Scientist: What surface does this minibinder cover on its target, a bacterial PIN domain-containing protein?

The target sequence: MQRSVYLDSTIPSYLFDERTGIQTYVEVTKKWWEEERQHFDIWLSEATIAELSQGNYPNKDQIITCVSNIQILPPDDQIANIVQVYLENYLMPRGLTGDALHLAYASYYKIDFLLTWNCNHLANANKKQHIRIINTRMNLFTPEIVTPLELFTEIHDDY

The starting binder: MKIEDLPLKEIFRVIGKVMKEHPELINAAMEYLELLVSGKAKDIKNLTPKQREAYELGQKAVDAMQ

Colleague: A hydrophobic patch around the target's Trp117, Leu149 and Phe152, bordered by polar and charged residues. The binder lays its first two helices across it. Every structure here is computed, and any effect on binding is a prediction rather than a measurement.

Scientist: Each design is compared with the best so far, the template. What does mutating the binder's isoleucine 26 to glutamine do?

Colleague: It gives a better predicted binder, which becomes the template. In helix 2, Ile26 rests against the target's Cys119, whereas Gln26 hydrogen-bonds to the backbone of target Ala123. An amide may suit this loop's available backbone groups.

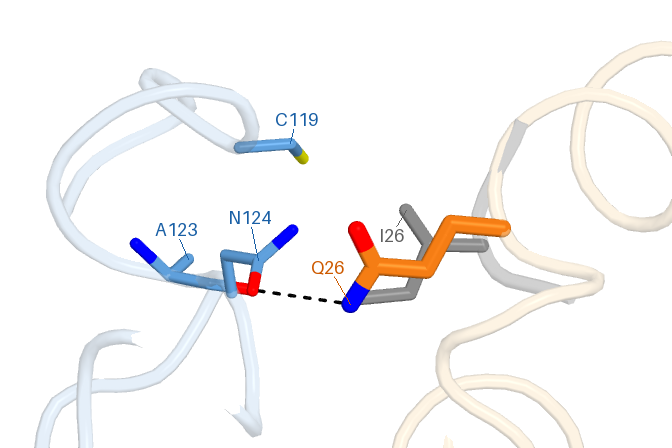
Isoleucine 26 to glutamine near Cys119, Ala123 and Asn124, with the old side chain gray, the new one orange and target residues blue. Throughout, dashed lines are the polar contacts of just the one model drawn; only those that persist from model to model count as bonds in the text.

Scientist: And phenylalanine 12 to tryptophan, in helix 1?

Colleague: That is predicted to bind worse. Phe12 nestles among the target's Val28, Lys31, Leu149 and Phe152, but with tryptophan no reliable binding arrangement emerges. The larger ring may not fit.

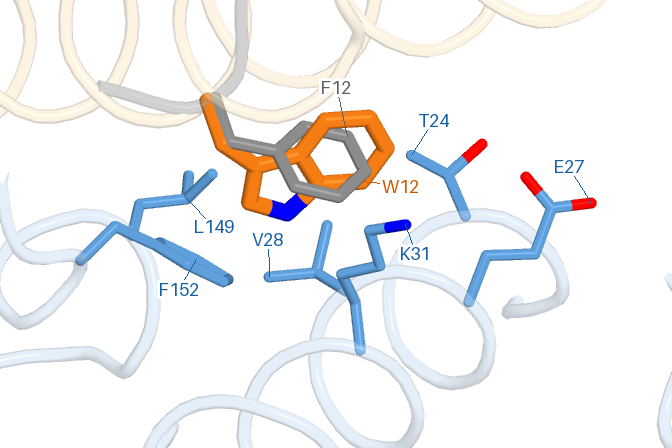
Phenylalanine 12 to tryptophan, with target Val28, Lys31, Leu149 and Phe152.

Scientist: What about lysine 9 to serine with arginine 13 to methionine?

Colleague: The pair comes out far behind in the prediction, with no dependable placement. In helix 1, Lys9 forms a salt bridge with target Glu36, and Arg13 hydrogen-bonds to the target's backbone at Thr153. Removing positive charges beside an acidic surface could hurt, though their effects can't be separated.

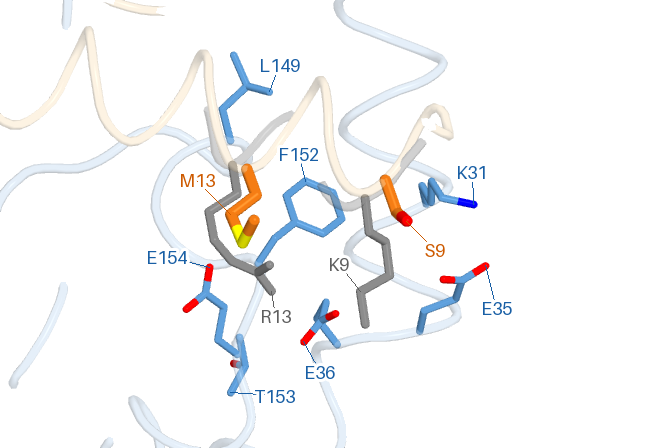
Lysine 9 to serine and arginine 13 to methionine, with target Glu36, Thr153 and Glu154.

Scientist: Suppose we take glutamine 26 to isoleucine and alanine 29 to isoleucine.

Colleague: That is a much poorer predicted binder. Gln26's hydrogen bond goes, and the binder's position becomes uncertain. The starting design docks with Ile26, so suspicion falls on Ile29. Ala29 has no lasting target contact, but extra bulk there might disturb helix 2.

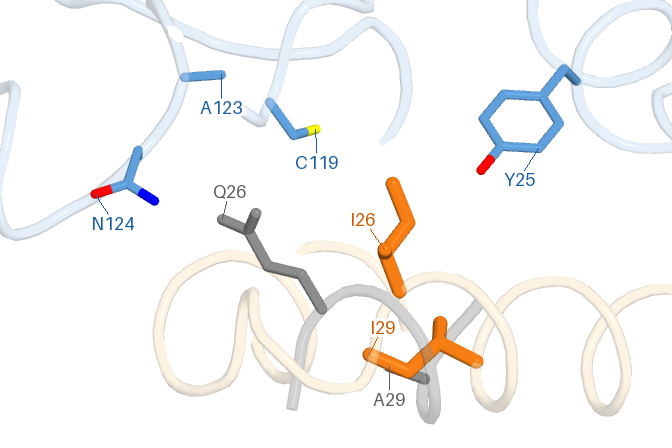
Glutamine 26 to isoleucine and alanine 29 to isoleucine, with target Tyr25, Cys119 and Ala123.

Scientist: How about leucine 8 to glutamine, phenylalanine 12 to valine and arginine 13 to serine?

Colleague: It is predicted to bind far worse, and no trustworthy complex forms. Leu8 doesn't steadily engage the target, but shortening the other side chains plausibly sacrifices Phe12's hydrophobic packing and Arg13's reach to target Thr153.

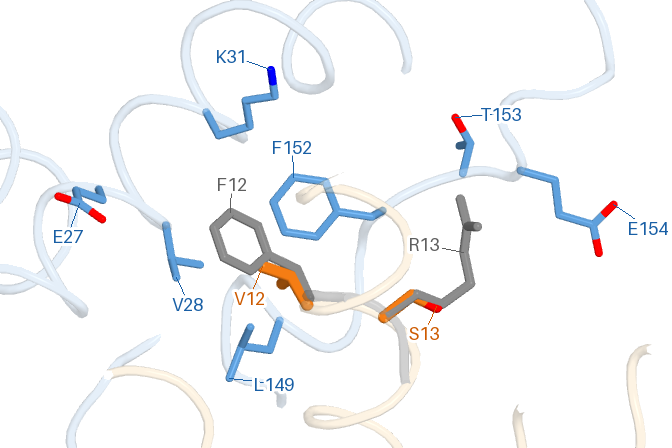
Phenylalanine 12 to valine and arginine 13 to serine, with target Leu149, Phe152 and Thr153.

Scientist: Lysine 9 to phenylalanine, together with glutamine 26 to asparagine?

Colleague: This comes out behind in the prediction. Phe9 keeps the packing against target Lys31 and Phe152 but cannot form the salt bridge to Glu36. The shorter Asn26 only grazes target Ala123, without the hydrogen bond. Either loss could matter.

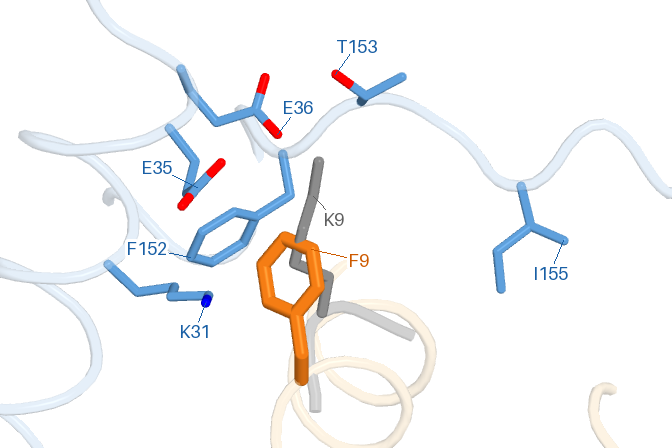
Lysine 9 to phenylalanine, with target Lys31, Glu36 and Phe152.

Scientist: And lysine 9 to glutamine with phenylalanine 12 to threonine?

Colleague: A far poorer predicted binder, with no convincing docking. Glutamine lacks the charge to pair with target Glu36, and threonine is probably too small and polar to cover Leu149 and Phe152.

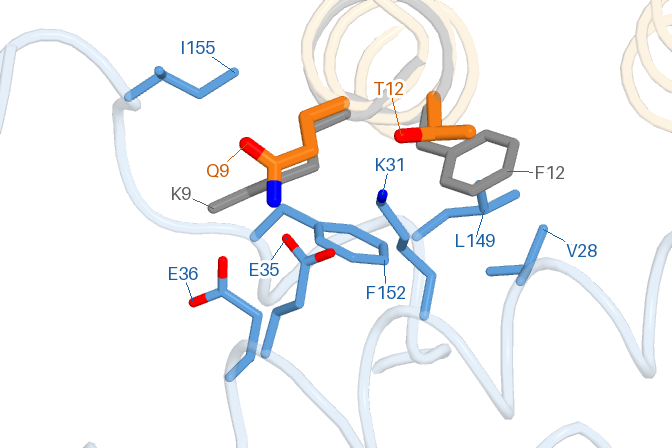
Lysine 9 to glutamine and phenylalanine 12 to threonine, with target Glu36, Leu149 and Phe152.

Scientist: What happens with proline 7 to serine, isoleucine 11 to alanine and methionine 30 to phenylalanine?

Colleague: The design falls far behind in the prediction and finds no reliable position. Of these, only Met30, in helix 2, consistently touches the target, at Thr24 and Tyr25. A rigid ring may fit there less well than flexible methionine, or the other mutations may unsettle the binder's fold.

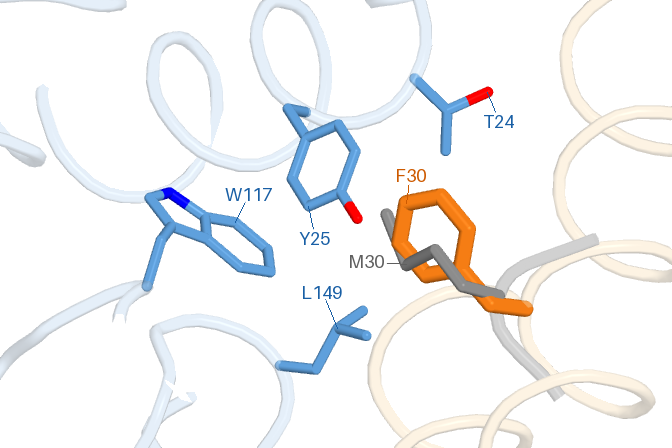
Methionine 30 to phenylalanine, with target Thr24, Tyr25 and Trp117.

Scientist: Proline 23 to histidine, in the loop between the helices?

Colleague: It is predicted to bind about as well, and the template stays. Both residues lean on the target's Ala125, suggesting that this contact doesn't require proline.

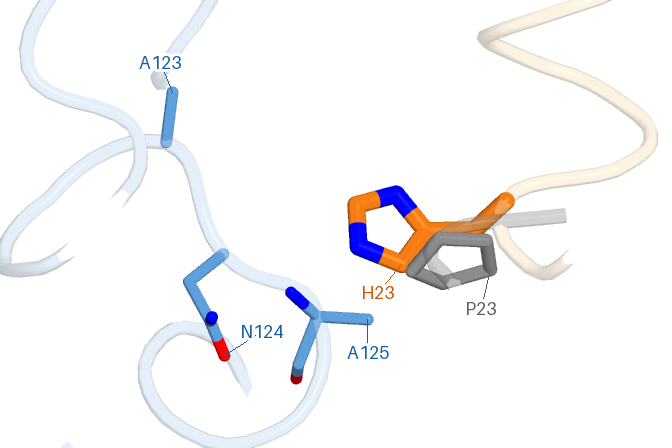
Proline 23 to histidine, with target Ala123, Asn124 and Ala125.

Scientist: What of glutamate 10 to asparagine with glutamate 31 to glutamine?

Colleague: That is a much better predicted binder, and both mutations enter the template. In helix 1, Glu10 lies against target Ile155, while Asn10 just brushes Glu154. Position 31, in helix 2, has no persistent contact either way. The binder shifts, bringing its Ile15 onto target Leu149 and its Met19 onto Trp117 and Cys119. Shedding negative charge may ease repulsion from the acidic target, but neither mutation can be credited alone.

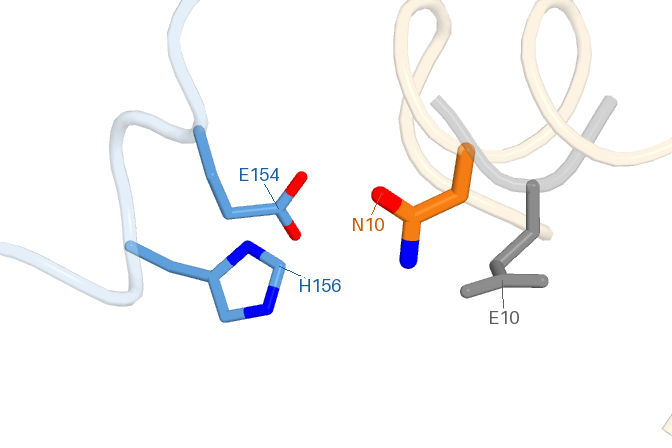
Glutamate 10 to asparagine, with target Glu154 and His156.

Scientist: Alanine 28 to aspartate plus leucine 35 to isoleucine, both in helix 2?

Colleague: They are predicted to bind much worse. Neither position holds a target contact before or after, and the binder even gains contacts elsewhere, so the interface doesn't explain this.

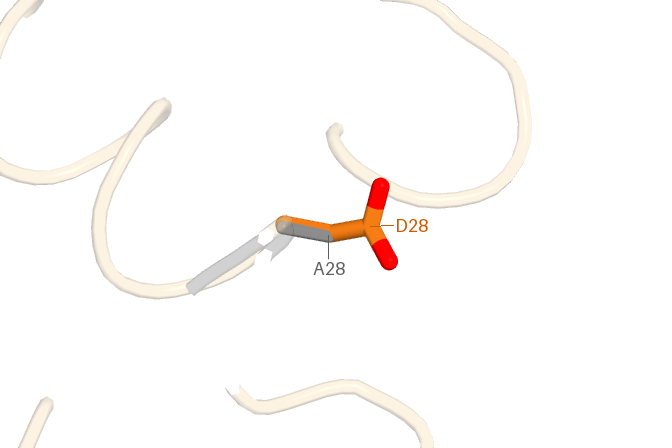
Alanine 28 to aspartate, with no target residue close enough to draw.

Scientist: Then leucine 8 to aspartate, glutamate 34 to leucine and leucine 35 to isoleucine?

Colleague: That comes out far behind in the prediction, with no credible docking. Leucine cannot reproduce Glu34's hydrogen bond to target Thr24, and Asp8 puts a charge where Leu8 skims target Lys31. Ile35 may contribute too.

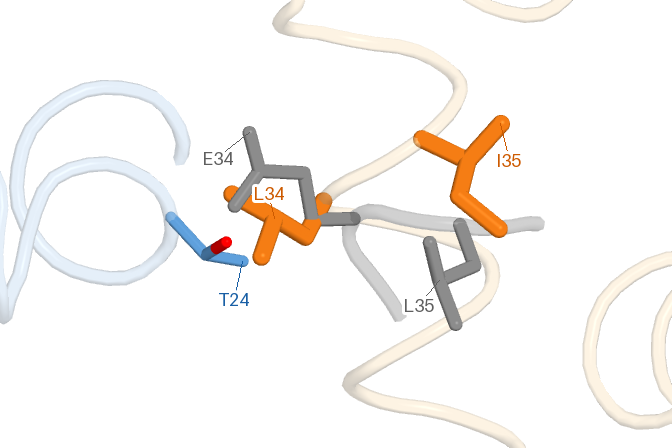
Glutamate 34 to leucine and leucine 35 to isoleucine, with target Thr24.

Scientist: How do phenylalanine 12 to leucine, arginine 13 to glutamine and leucine 33 to arginine fare?

Colleague: They make a far poorer predicted binder. In the template, Phe12 sits on the hydrophobic patch, Arg13 pairs with target Glu154, and Leu33 meets target Thr24. The replacements land elsewhere, against the target's Ala80, Val83 and Thr97, suggesting that together they no longer match the original site.

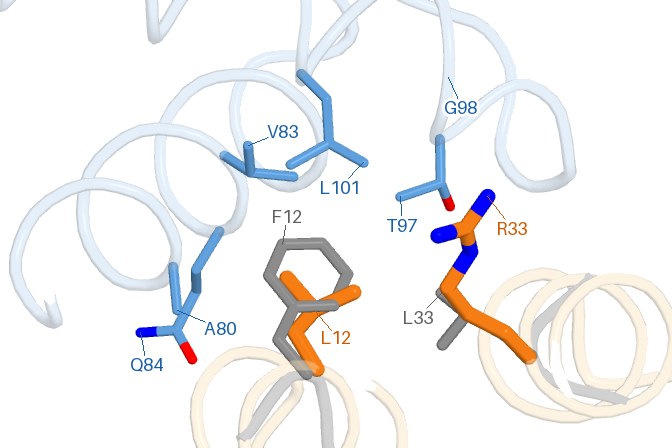
Phenylalanine 12 to leucine and leucine 33 to arginine, with target Ala80, Val83 and Thr97.

Scientist: And methionine 19 to phenylalanine alone, in helix 1?

Colleague: It is predicted to bind far worse. Met19 spans the target's Trp117, Cys119 and Leu149, while Phe19 reaches Thr147 and Leu149. The binder shifts, and its Lys20 loses a backbone hydrogen bond with target Ala125. This spot seems to need a chain that can bend.

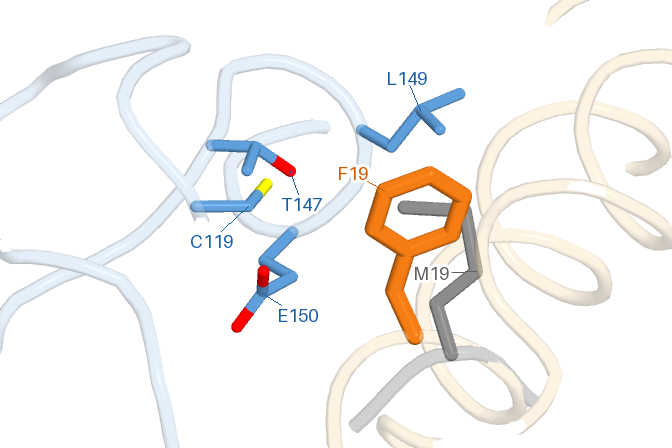
Methionine 19 to phenylalanine, with target Cys119, Thr147 and Leu149.

Scientist: Tyrosine 32 to histidine, in helix 2?

Colleague: That comes out about level in the prediction, so the template is unchanged. Neither ring stays in touch with the target, and contacts elsewhere merely reshuffle.

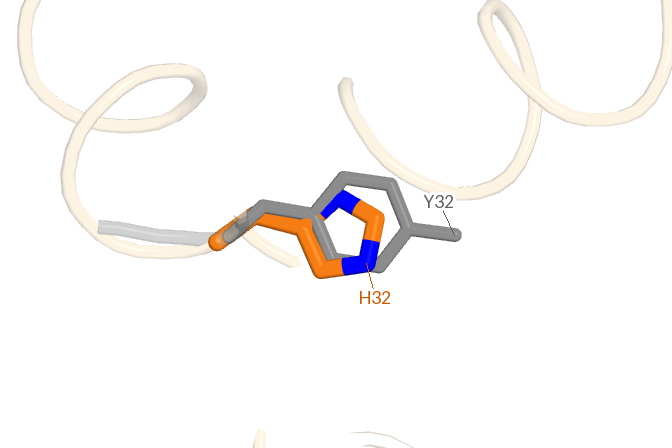
Tyrosine 32 to histidine, with no target residue within drawing range.

Scientist: What about leucine 35 to isoleucine with asparagine 46 to proline, in a loop?

Colleague: It is a poorer predicted binder. Neither position makes a stable target contact, so the reason is unclear. Every design with Ile35 has lost ground, perhaps because branching near the backbone suits a helix less, but it never appears alone.

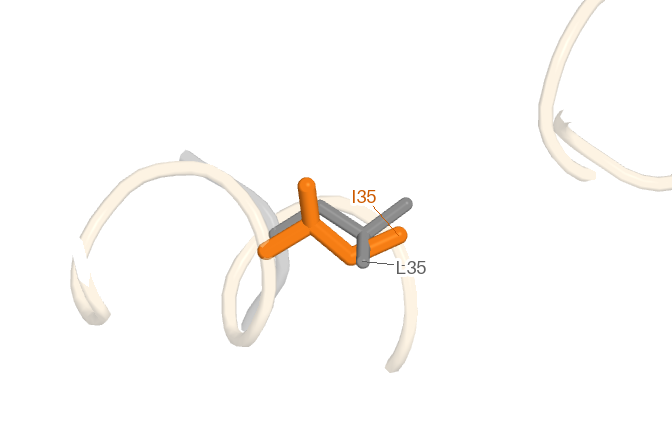
Leucine 35 to isoleucine, with no target residue near enough to show.

Scientist: And glycine 16 to serine, alanine 28 to aspartate and tyrosine 32 to histidine?

Colleague: This comes out ahead in the prediction and becomes the template. In helix 1, Gly16 hardly meets the target, whereas Ser16 hydrogen-bonds to its Thr147 and Glu150 and sits against Leu149. Asp28 and His32 make no steady contact. The binder's Glu21 gains a backbone hydrogen bond to target Asn126, though Lys9 loses its salt bridge.

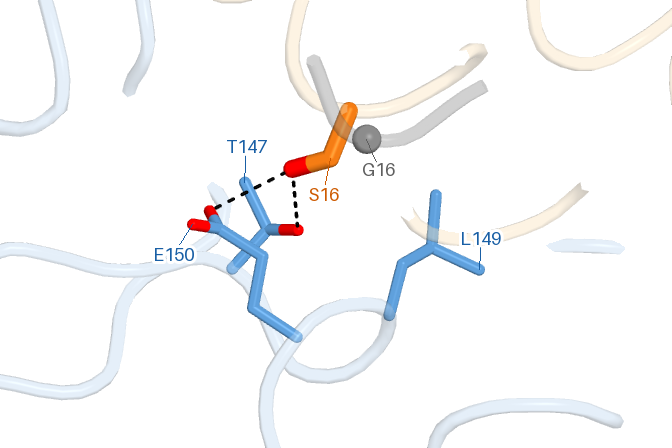
Glycine 16 to serine, with target Thr147, Leu149 and Glu150.

Scientist: What if we change only serine 16 to glycine?

Colleague: The design is predicted to bind worse. The hydrogen bonds to target Thr147 and Glu150 disappear, and Lys9's restored salt bridge doesn't compensate. This isolates a benefit from serine, probably through its hydroxyl.

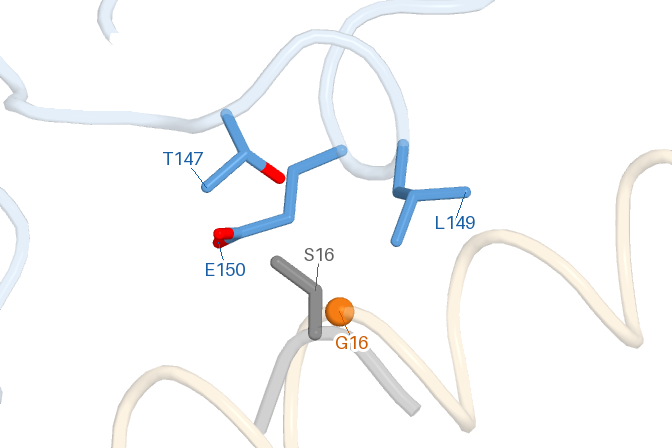
Serine 16 to glycine, with target Thr147, Leu149 and Glu150.

Scientist: And serine 16 to tyrosine with glutamate 34 to leucine?

Colleague: A much poorer predicted binder, with no secure placement. Tyrosine is probably too bulky for serine's niche beside target Thr147 and Glu150. Glu34 only grazes target Thr24 here, but its replacement can't be cleared.

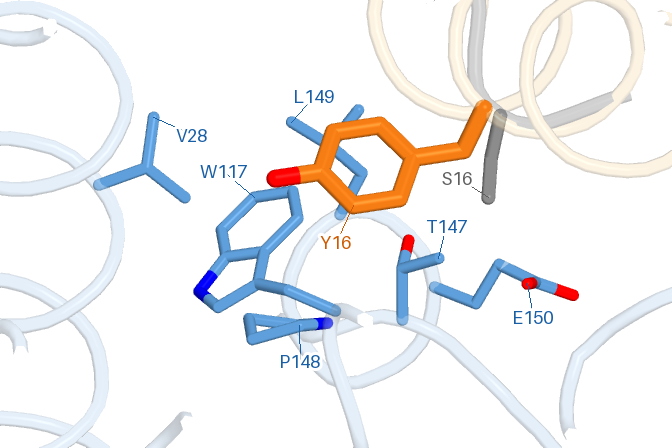
Serine 16 to tyrosine, with target Thr147, Leu149 and Glu150.

Scientist: Which design is best overall?

Colleague: The one carrying Asn10, Ser16, Gln26, Asp28, Gln31 and His32. It is predicted to bind far better than the start, with a confidently modelled interface.

Its sequence: MKIEDLPLKNIFRVISKVMKEHPELQNDAMQHLELLVSGKAKDIKNLTPKQREAYELGQKAVDAMQ

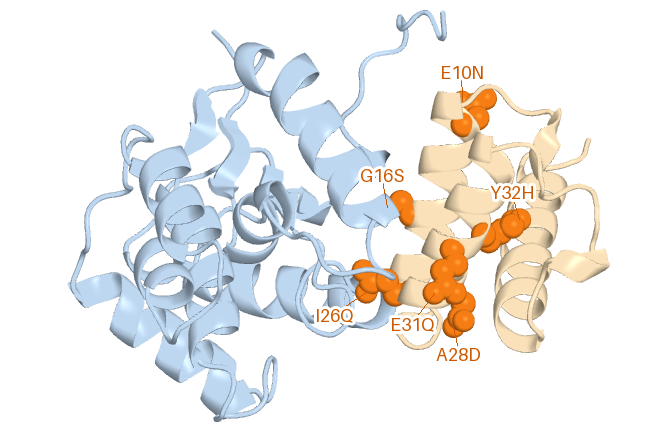
The final complex, with the target pale blue, the binder pale orange and side chains that differ from the start as orange spheres.

Scientist: So what does this target want from a binder?

Colleague: The predictions favor a closely fitted hydrophobic center. The binder's Phe12 covers target Leu149 and Phe152, flexible Met19 spans Trp117, Cys119, Thr147 and Leu149, and Ile15, Met30 and Leu33 extend the packing.

Around it, they favor polar groups with the right reach. Small Ser16 bonds to target Thr147 and Glu150, and the longer Gln26 to loop backbone, at Trp117 in the final model. The binder's Lys20 pairs with target Glu150 and bonds to the backbone of Ala125 and Ile145, while its Asn27 bonds to target Tyr25. Neutral amides at binder positions 10 and 31 are favored as a pair.

They argue against larger or stiffer side chains at binder positions 12 and 19. With less certainty, since those mutations come in combinations, they also disfavor shrinking Phe12, adding bulk at 16, 29 or 30, putting isoleucine at 35, and removing the positive charges at 9 and 13.